Fitting a nanobody to a loop of bacterial arsenate reductase ArsC

The site on ArsC posed a mixed chemical problem. A surface loop carried tryptophan, methionine and prolines among charged residues, and covering such nonpolar groups also takes water away from the polar backbone between them. All structures and effects on binding described here were computed, not measured.

Target sequence: MRTVAPDHLDNALSAGLQQGNQGNSAPTKKLLFVCIENSNRSQMSQAFAKMMGGENVDAYSAGSKPSGIVNPKAIAAMKELGYDLSTHDSKSLEEVKAFAPFDAVVTMGCGDACPWMPAKKFVDWEIPDPKHLEPAAFNIVRDIIQGKVKQLLLEI

Starting nanobody: QVQLVESGGGSVQAGGSLRLSCAASGSISSFYGMAWFRQAPGKGREGVAVIGGGAMYRDAVKGRFTISQDNAKNTLYLQMNSLKPEDTAMYYCAAIAEDSIFMFGELAAYADYWGQGTQVTVSS

Predicted complex (target, then binder):
Amino acid sequence: MRTVAPDHLDNALSAGLQQGNQGNSAPTKKLLFVCIENSNRSQMSQAFAKMMGGENVDAYSAGSKPSGIVNPKAIAAMKELGYDLSTHDSKSLEEVKAFAPFDAVVTMGCGDACPWMPAKKFVDWEIPDPKHLEPAAFNIVRDIIQGKVKQLLLEI
Amino acid sequence: QVQLVESGGGSVQAGGSLRLSCAASGSISSFYGMAWFRQAPGKGREGVAVIGGGAMYRDAVKGRFTISQDNAKNTLYLQMNSLKPEDTAMYYCAAIAEDSIFMFGELAAYADYWGQGTQVTVSS
């Protein structure tokens, strides 16, 4: 039996897990978000997909050249929205390969460095690297990412 | 063991269209991916598009070129619209047989089978 899920963004992942669709629901969609370091853009993208997608989405992120850390600015920016990004890790593409195939692979302005693997959909977002931005400008990029993820979830 | 044969090349004026075909002797549905490459005189071979479910394109051709495949006919296609003189090159079909993750710029290193190429010439 399926209950009405809360529409509150701060509780999207928890509400989805607690109130998950039972029975004949649509298959869970696997999403991979990729940037270079897996420290900022792809981490925030993964977080938003978890928050908004609930049990309908398995969200992953990786870097083509992972830094090994999640940027403290990204952690602070997501904490403002009630999400603890400090629990995430900066990961390589090899570390997420075992979860393939993906329903969508989303890249963030990588050109020839964009990863390819068999997937149902490839999407490239022209999102500037916020690494060196002051917090207010960083948060503008965060909010652009939120909008992009929301739209992606409607399309898959 | 797999044979790939390209066709559909030719000469066309800028702004024109061509459709390339690549006939395969075996089942293309068993490959992890199929791709088109091009090589202009004096330049290295570069990836144009790759398909394995969804498709990925080199930036210079996005919105103008469409890669597709027909598994029943074992044929890969490249629809090329709004052609520019810069698109002049020998075009090659290729297949990726093995499960790998790689960067788009490294696509040629992961192609296991290649066709002989078909020439596309775009005049201004």

Numbering is sequential along each chain, without an antibody scheme. Initially, binder Val50, Met56, Ile96 and Phe102 surrounded target Trp116. The CDR2 and CDR3 loops hydrogen-bonded to the target backbone, and framework Lys62 formed a salt bridge with target Asp124. Each step started from the best design so far, called the working design.

Step 1. The CDR1 swaps p.Tyr32Met and p.Gly33Ser increased predicted affinity and were carried forward. Met32 kept tyrosine's contact with target Pro118, while Ser33 hydrogen-bonded to target Trp116, which glycine had only grazed. Target Asp112 exchanged its backbone bonds to binder Phe104 and Gly105 for contacts with binder Arg58 and Asp59. The small hydroxyl side chain plausibly helped, but neither swap was tested alone.

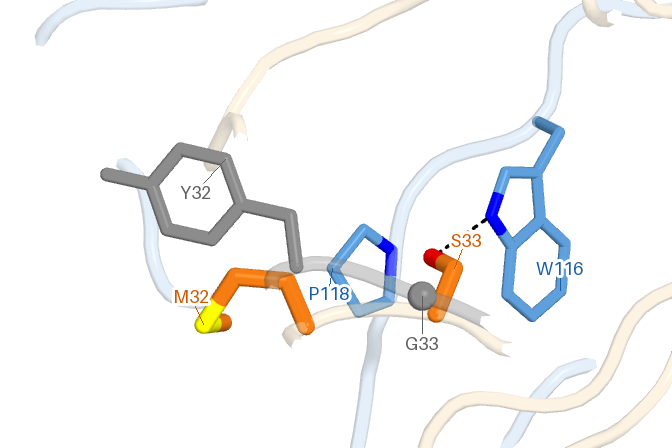
The swaps p.Tyr32Met and p.Gly33Ser beside target Trp116 and Pro118, with old side chains gray, new ones orange and target residues blue. Only one of the repeated predictions is pictured each time, with dashes for its possible hydrogen bonds; the text counts only contacts that most of the models share.

Step 2. With p.Gly54Arg in CDR2 and p.Phe104Ile in CDR3, the nanobody was far less likely to bind, by the model. Gly54 and Phe104 had made backbone hydrogen bonds to target Ala119 and Cys114, respectively. No reliable complex emerged, so the cause remained open, although arginine may not have fitted where glycine lay against the target.

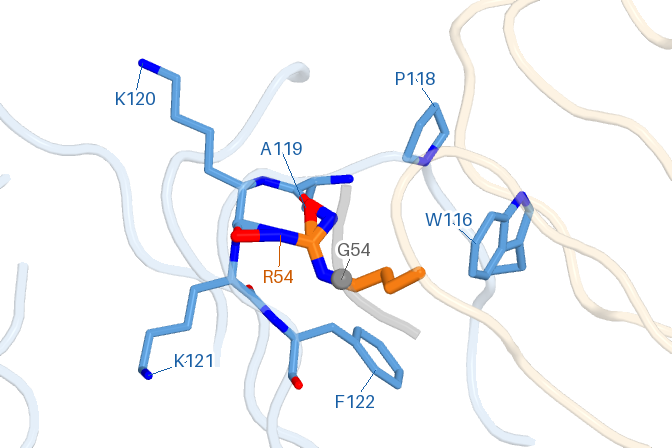
The swap p.Gly54Arg near target Ala119, Lys120 and Phe122.

Step 3. The CDR3 swap p.Gly105Lys strengthened the modelled interaction and entered the working design. Like glycine, lysine only brushed target Asp112. A positive charge near that carboxylate may have helped, but the contacts did not explain the gain.

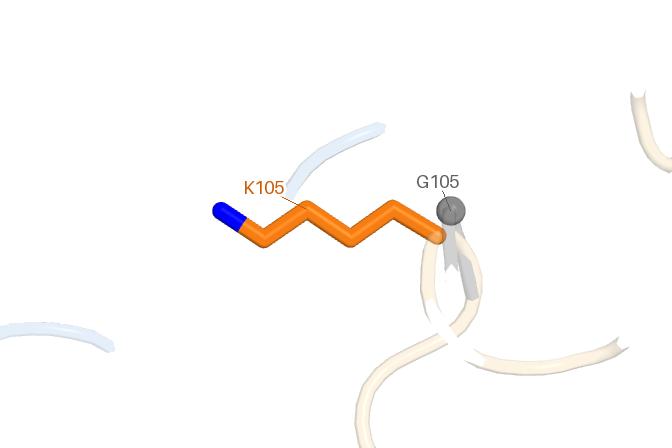
The swap p.Gly105Lys, with no target residue near enough to draw.

Step 4. Combining p.Asp99Trp, p.Phe102Tyr and p.Met103Pro in CDR3 raised predicted affinity, and all were kept. Where aspartate had scarcely reached the target, Trp99 lay against its Lys97, Ala100, Met117 and Pro118 and hydrogen-bonded to the Pro118 backbone. Tyr102 retained a backbone bond to target Trp116 but lost the packing there, and Pro103 gave up methionine's contacts with target Ala113 and Pro115. Binder Gly54 gained a backbone bond to target Lys120. The indole, offering both a broad nonpolar face and a hydrogen-bond donor, was a plausible contributor, though its effect was not isolated.

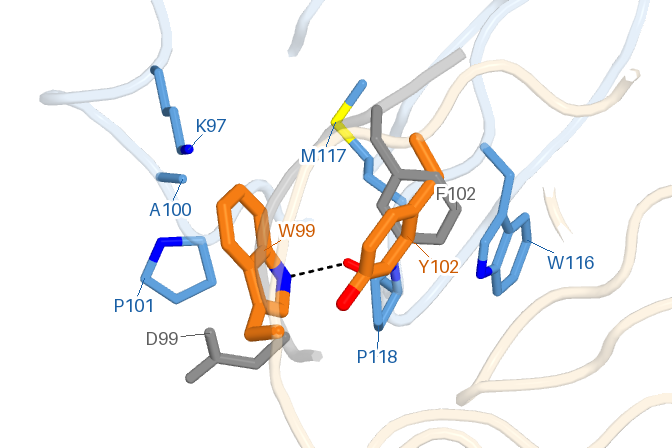
The swaps p.Asp99Trp and p.Phe102Tyr with target Lys97, Ala100, Trp116, Met117 and Pro118.

Step 5. After p.Leu107Asn in CDR3, the modelled interaction became much weaker. Leucine had only skimmed target Trp116, and asparagine made no consistent contact. The nanobody nevertheless shifted, losing hydrogen bonds from Ser33, Gly52 and Gly54. This suggested that leucine supported the shape of the binding surface.

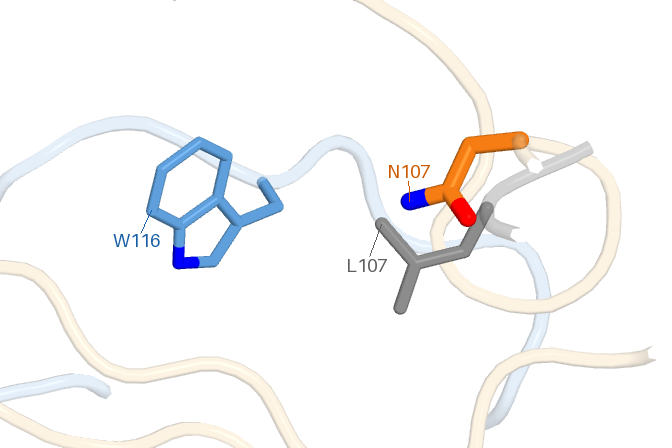
The swap p.Leu107Asn beside target Trp116.

Step 6. A variant with p.Met32Arg, p.Met56Leu and p.Phe104Asn, one in each CDR, greatly underperformed in silico. It could not be placed reliably. Met32 had rested on target Pro118, Met56 on target Cys114, Trp116 and Phe122, and Phe104 had bonded to the target backbone. Added polarity or leucine's branching may have disturbed this fit.

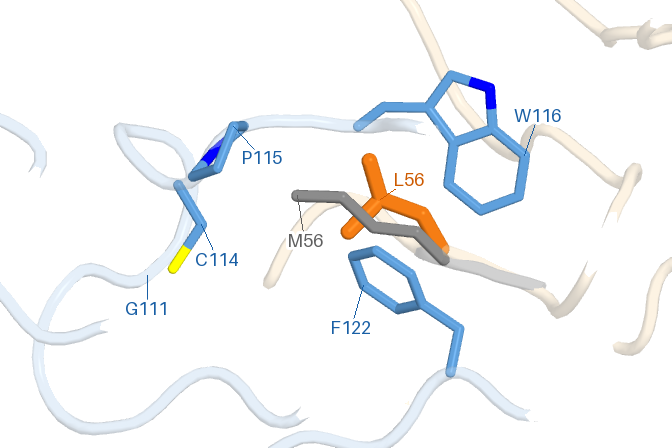
The swap p.Met56Leu, laid onto the earlier design's pose, near target Cys114, Trp116 and Phe122.

Step 7. The CDR3 swap p.Ser100Thr decreased predicted affinity. Serine had lightly touched target Lys97 and Trp116 through Pro118, whereas threonine hydrogen-bonded to Lys97. The contacts did not account for the decline, and an added bond proved no guarantee of improvement.

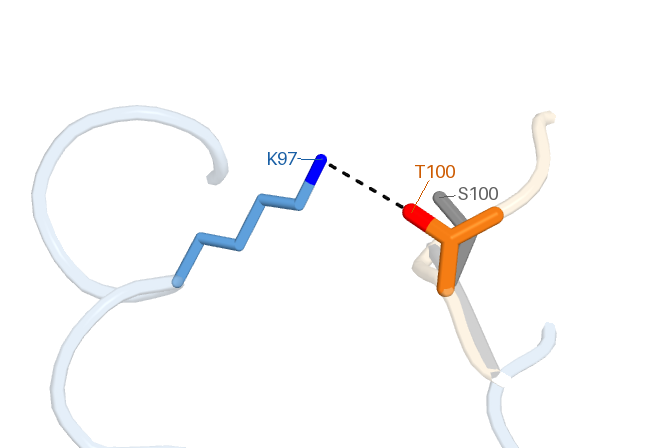
The swap p.Ser100Thr beside target Lys97.

Step 8. Pairing p.Ser33Gly in CDR1 with p.Gly52Asn in CDR2 weakened the modelled interaction sharply. Gly33 lost the hydrogen bond to target Trp116, and Asn52 leaned on target Pro118 instead of bonding to the Ala119 backbone. Binder Trp99 also lost its hydrogen bond. New packing apparently could not replace these directional contacts.

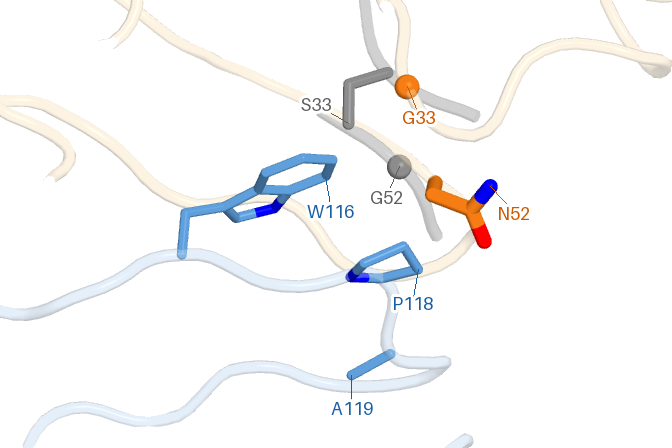
The swaps p.Gly52Asn and p.Ser33Gly with target Trp116, Pro118 and Ala119.

Step 9. With p.Val50Met in CDR2 and p.Ile101Leu in CDR3, predicted affinity fell steeply. Met50 still met target Trp116, but Leu101 kept only Met117 from the target patch of Leu93, Lys97 and Met117 that isoleucine had covered. The nanobody moved, and its Ser33, Gly52 and Gly54 lost hydrogen bonds. Both swaps preserved nonpolar character, which pointed to shape as the difficulty.

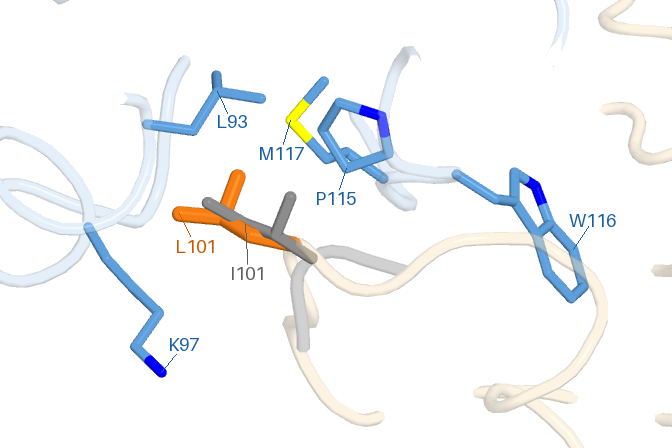
The swap p.Ile101Leu near target Leu93, Lys97 and Met117.

Step 10. The CDR2 swaps p.Arg58Lys and p.Asp59Tyr, with p.Ile101Val in CDR3, left predicted affinity about the same. Lys58 formed a salt bridge with target Asp112, which arginine had hardly touched. Tyr59 removed a like-charge pairing with Asp112 but gave up packing and a bond to its backbone, while Val101 covered the same patch as isoleucine. Gains and losses may have cancelled, and the working design stayed unchanged.

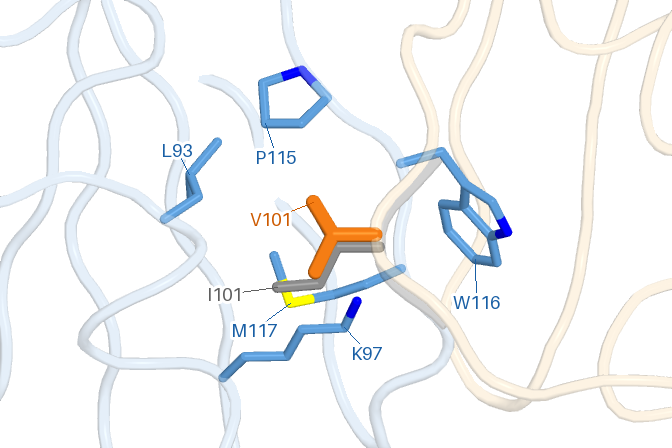
The swap p.Ile101Val beside target Leu93, Lys97 and Met117.

Step 11. Introducing p.Ser33Asp in CDR1 with p.Gly54Ile and p.Arg58Lys in CDR2 made binding far less likely, by the model. No dependable structure resulted. Lys58 had been tolerated in step 10, so suspicion fell on the charge replacing serine beside target Trp116, or the bulk replacing glycine against target Ala119 and Lys120.

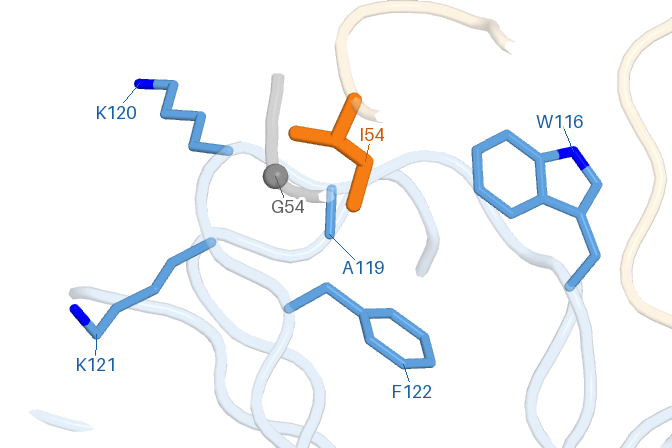
The swap p.Gly54Ile near target Trp116, Ala119 and Lys120.

Step 12. The combination of p.Gly54Asn in CDR2 with p.Ile101Val and p.Tyr102Phe in CDR3 underperformed by a wide margin in silico. Asn54 pressed against target Trp116 and Phe122 and bonded to Ala119, but glycine's backbone pairing was gone, as were the binder's Gly52 bond and Lys62 salt bridge. Val101 kept its contacts and Phe102 regained packing on Trp116. Both had been tolerated before, making Asn54 the likeliest cause.

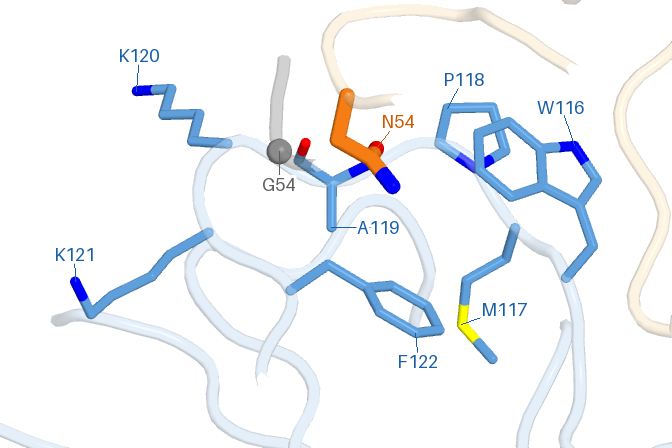
The swap p.Gly54Asn with target Trp116, Ala119, Lys120 and Phe122.

Step 13. The CDR3 swap p.Leu107Tyr greatly decreased predicted affinity. Tyrosine made fuller contact with target Trp116 than leucine had, but binder Gly52 and Gly54 lost their backbone bonds. Together with step 5, this suggested that a medium-sized aliphatic residue here helped keep CDR2 aligned with the target.

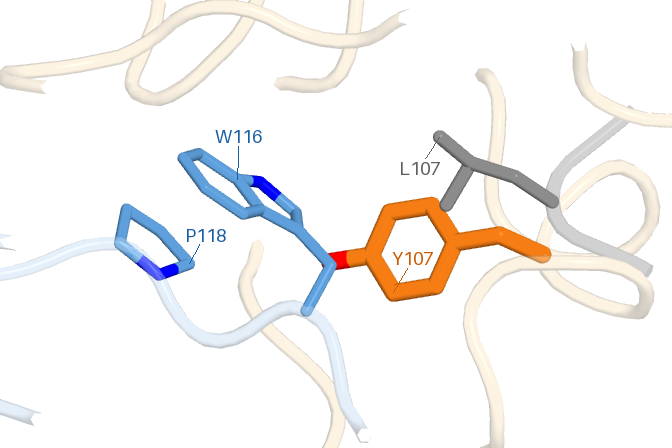
The swap p.Leu107Tyr beside target Trp116 and Pro118.

Step 14. Carrying p.Gly52Val in CDR2 with p.Phe104Lys and p.Lys105Met in CDR3, the nanobody was much less likely to bind, by the model. Its placement was uncertain. Gly52 and Phe104 had bonded to the target backbone, and Lys105 by then rested against target Asp112. Crowding by valine and relocation of the positive charge were both possible causes.

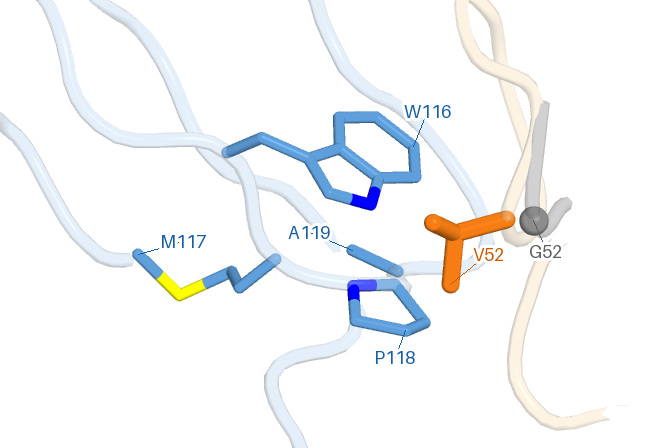
The swap p.Gly52Val, laid onto the earlier design's pose, near target Trp116 through Ala119.

Step 15. After p.Asp59Glu in CDR2, the modelled interaction was essentially unchanged, and the swap was not kept. Glutamate preserved packing on target Gly111 and Asp112 and the bond from its own backbone to Asp112. It lost the bond to that residue's backbone and brought its charge near target Asp124 as well, apparently at little net cost.

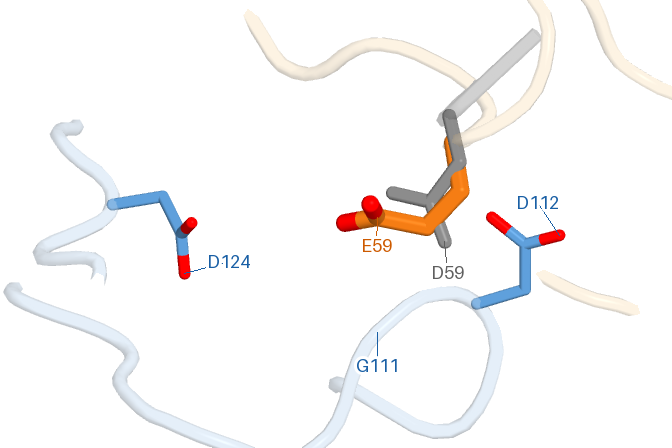
The swap p.Asp59Glu with target Gly111, Asp112 and Asp124.

Step 16. The swaps p.Ser33Lys, p.Asp59Arg and p.Ile101Thr, one in each CDR, lowered predicted affinity drastically. No trustworthy complex was available to show why. Lysine may have been too long for serine's place beside target Trp116, and threonine too polar for isoleucine's patch, while arginine's effect at target Asp112 was unknown.

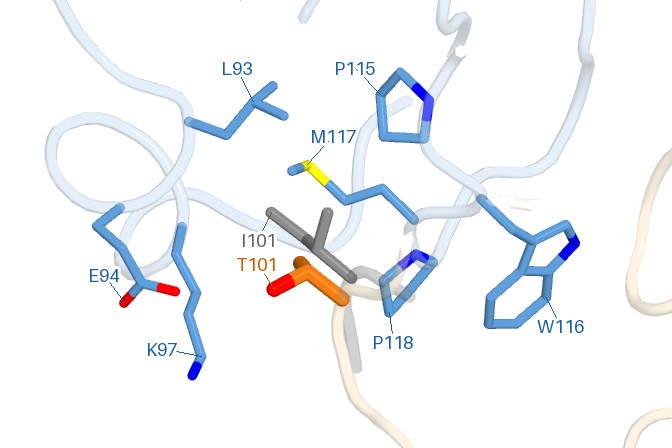
The swap p.Ile101Thr near target Leu93, Lys97 and Met117.

Step 17. With p.Asp59Arg in CDR2 and p.Trp99Gly and p.Phe104Tyr in CDR3, the modelled interaction grew far weaker. Arg59 kept only its backbone bond to target Asp112, forming no salt bridge, and binder Lys105 lost its packing there. Tyr104 preserved the bond to target Cys114. Gly99 merely grazed target Pro118, so loss of the indole's broad contact probably contributed.

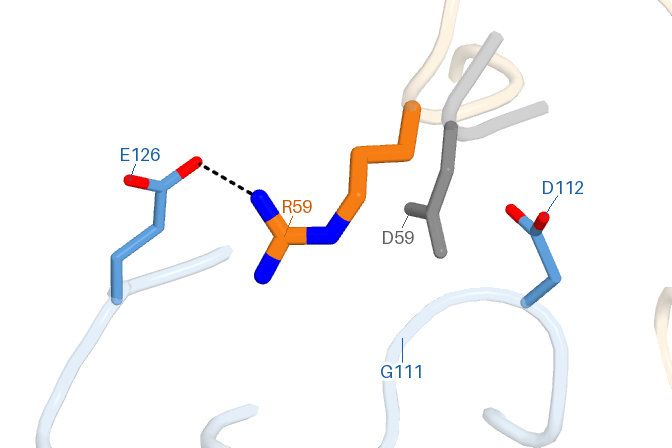
The swap p.Asp59Arg with target Gly111, Asp112 and Glu126.

Step 18. A variant with p.Val50Ile and p.Gly53Asn in CDR2 and p.Ile101Arg in CDR3 underperformed severely in silico. It had no convincing bound arrangement. Val50 had contacted target Trp116, Gly53 had skirted target Ala119 and Lys120, and Ile101 had covered target Leu93, Lys97 and Met117. Extra bulk in CDR2 or a positive charge facing Lys97 could have been responsible.

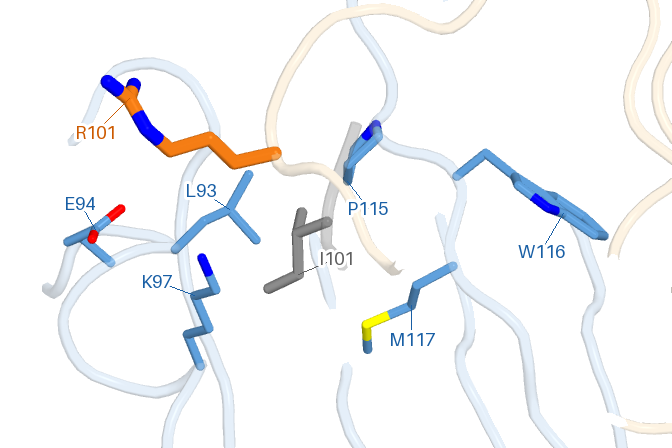
The swap p.Ile101Arg near target Leu93, Glu94, Lys97 and Met117.

The best design overall came from step 4 and far outperformed the starting nanobody in silico, with a confidently predicted interface. It carried p.Tyr32Met, p.Gly33Ser, p.Asp99Trp, p.Phe102Tyr, p.Met103Pro and p.Gly105Lys.

Final sequence: QVQLVESGGGSVQAGGSLRLSCAASGSISSFMSMAWFRQAPGKGREGVAVIGGGAMYRDAVKGRFTISQDNAKNTLYLQMNSLKPEDTAMYYCAAIAEWSIYPFKELAAYADYWGQGTQVTVSS

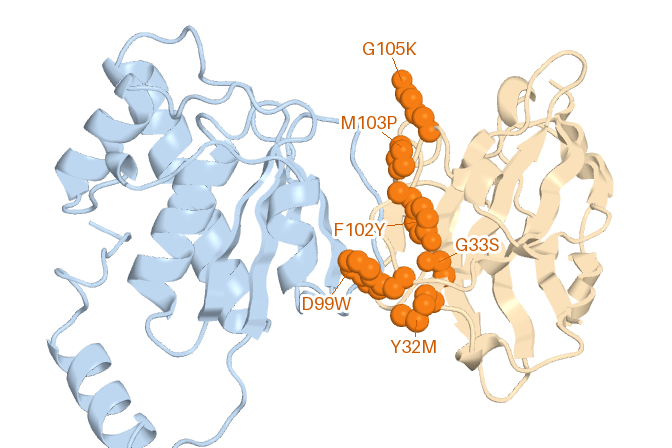
The final complex, with the target pale blue, the binder pale orange and side chains that differ from the start as orange spheres.

The predictions favored a binder that paired with the target loop's backbone while covering its nonpolar side chains. Binder Gly52 and Gly54 supplied that pairing at target Ala119 and Lys120, and binder positions 102 and 104 at target Trp116 and Cys114. Around Trp116, the favored binder residues were a small polar Ser33 and nonpolar Val50 and Met56. Binder Met32 and the broad aromatic Trp99 covered target Pro118, and a beta-branched nonpolar residue at binder position 101 suited the target's Leu93, Lys97 and Met117 patch. At the acidic edge, the model favored binder Lys105, retained Lys62 and accepted either acid at 59.

The predictions disfavored variants that enlarged the binder's glycines at 52 to 54 or put charge at 33 or 101, although these swaps always came with others. Single swaps argued directly against asparagine or tyrosine at 107 and threonine at 100. Extra packing was consistently disfavored when it came at the cost of CDR2's backbone hydrogen bonds to target Ala119.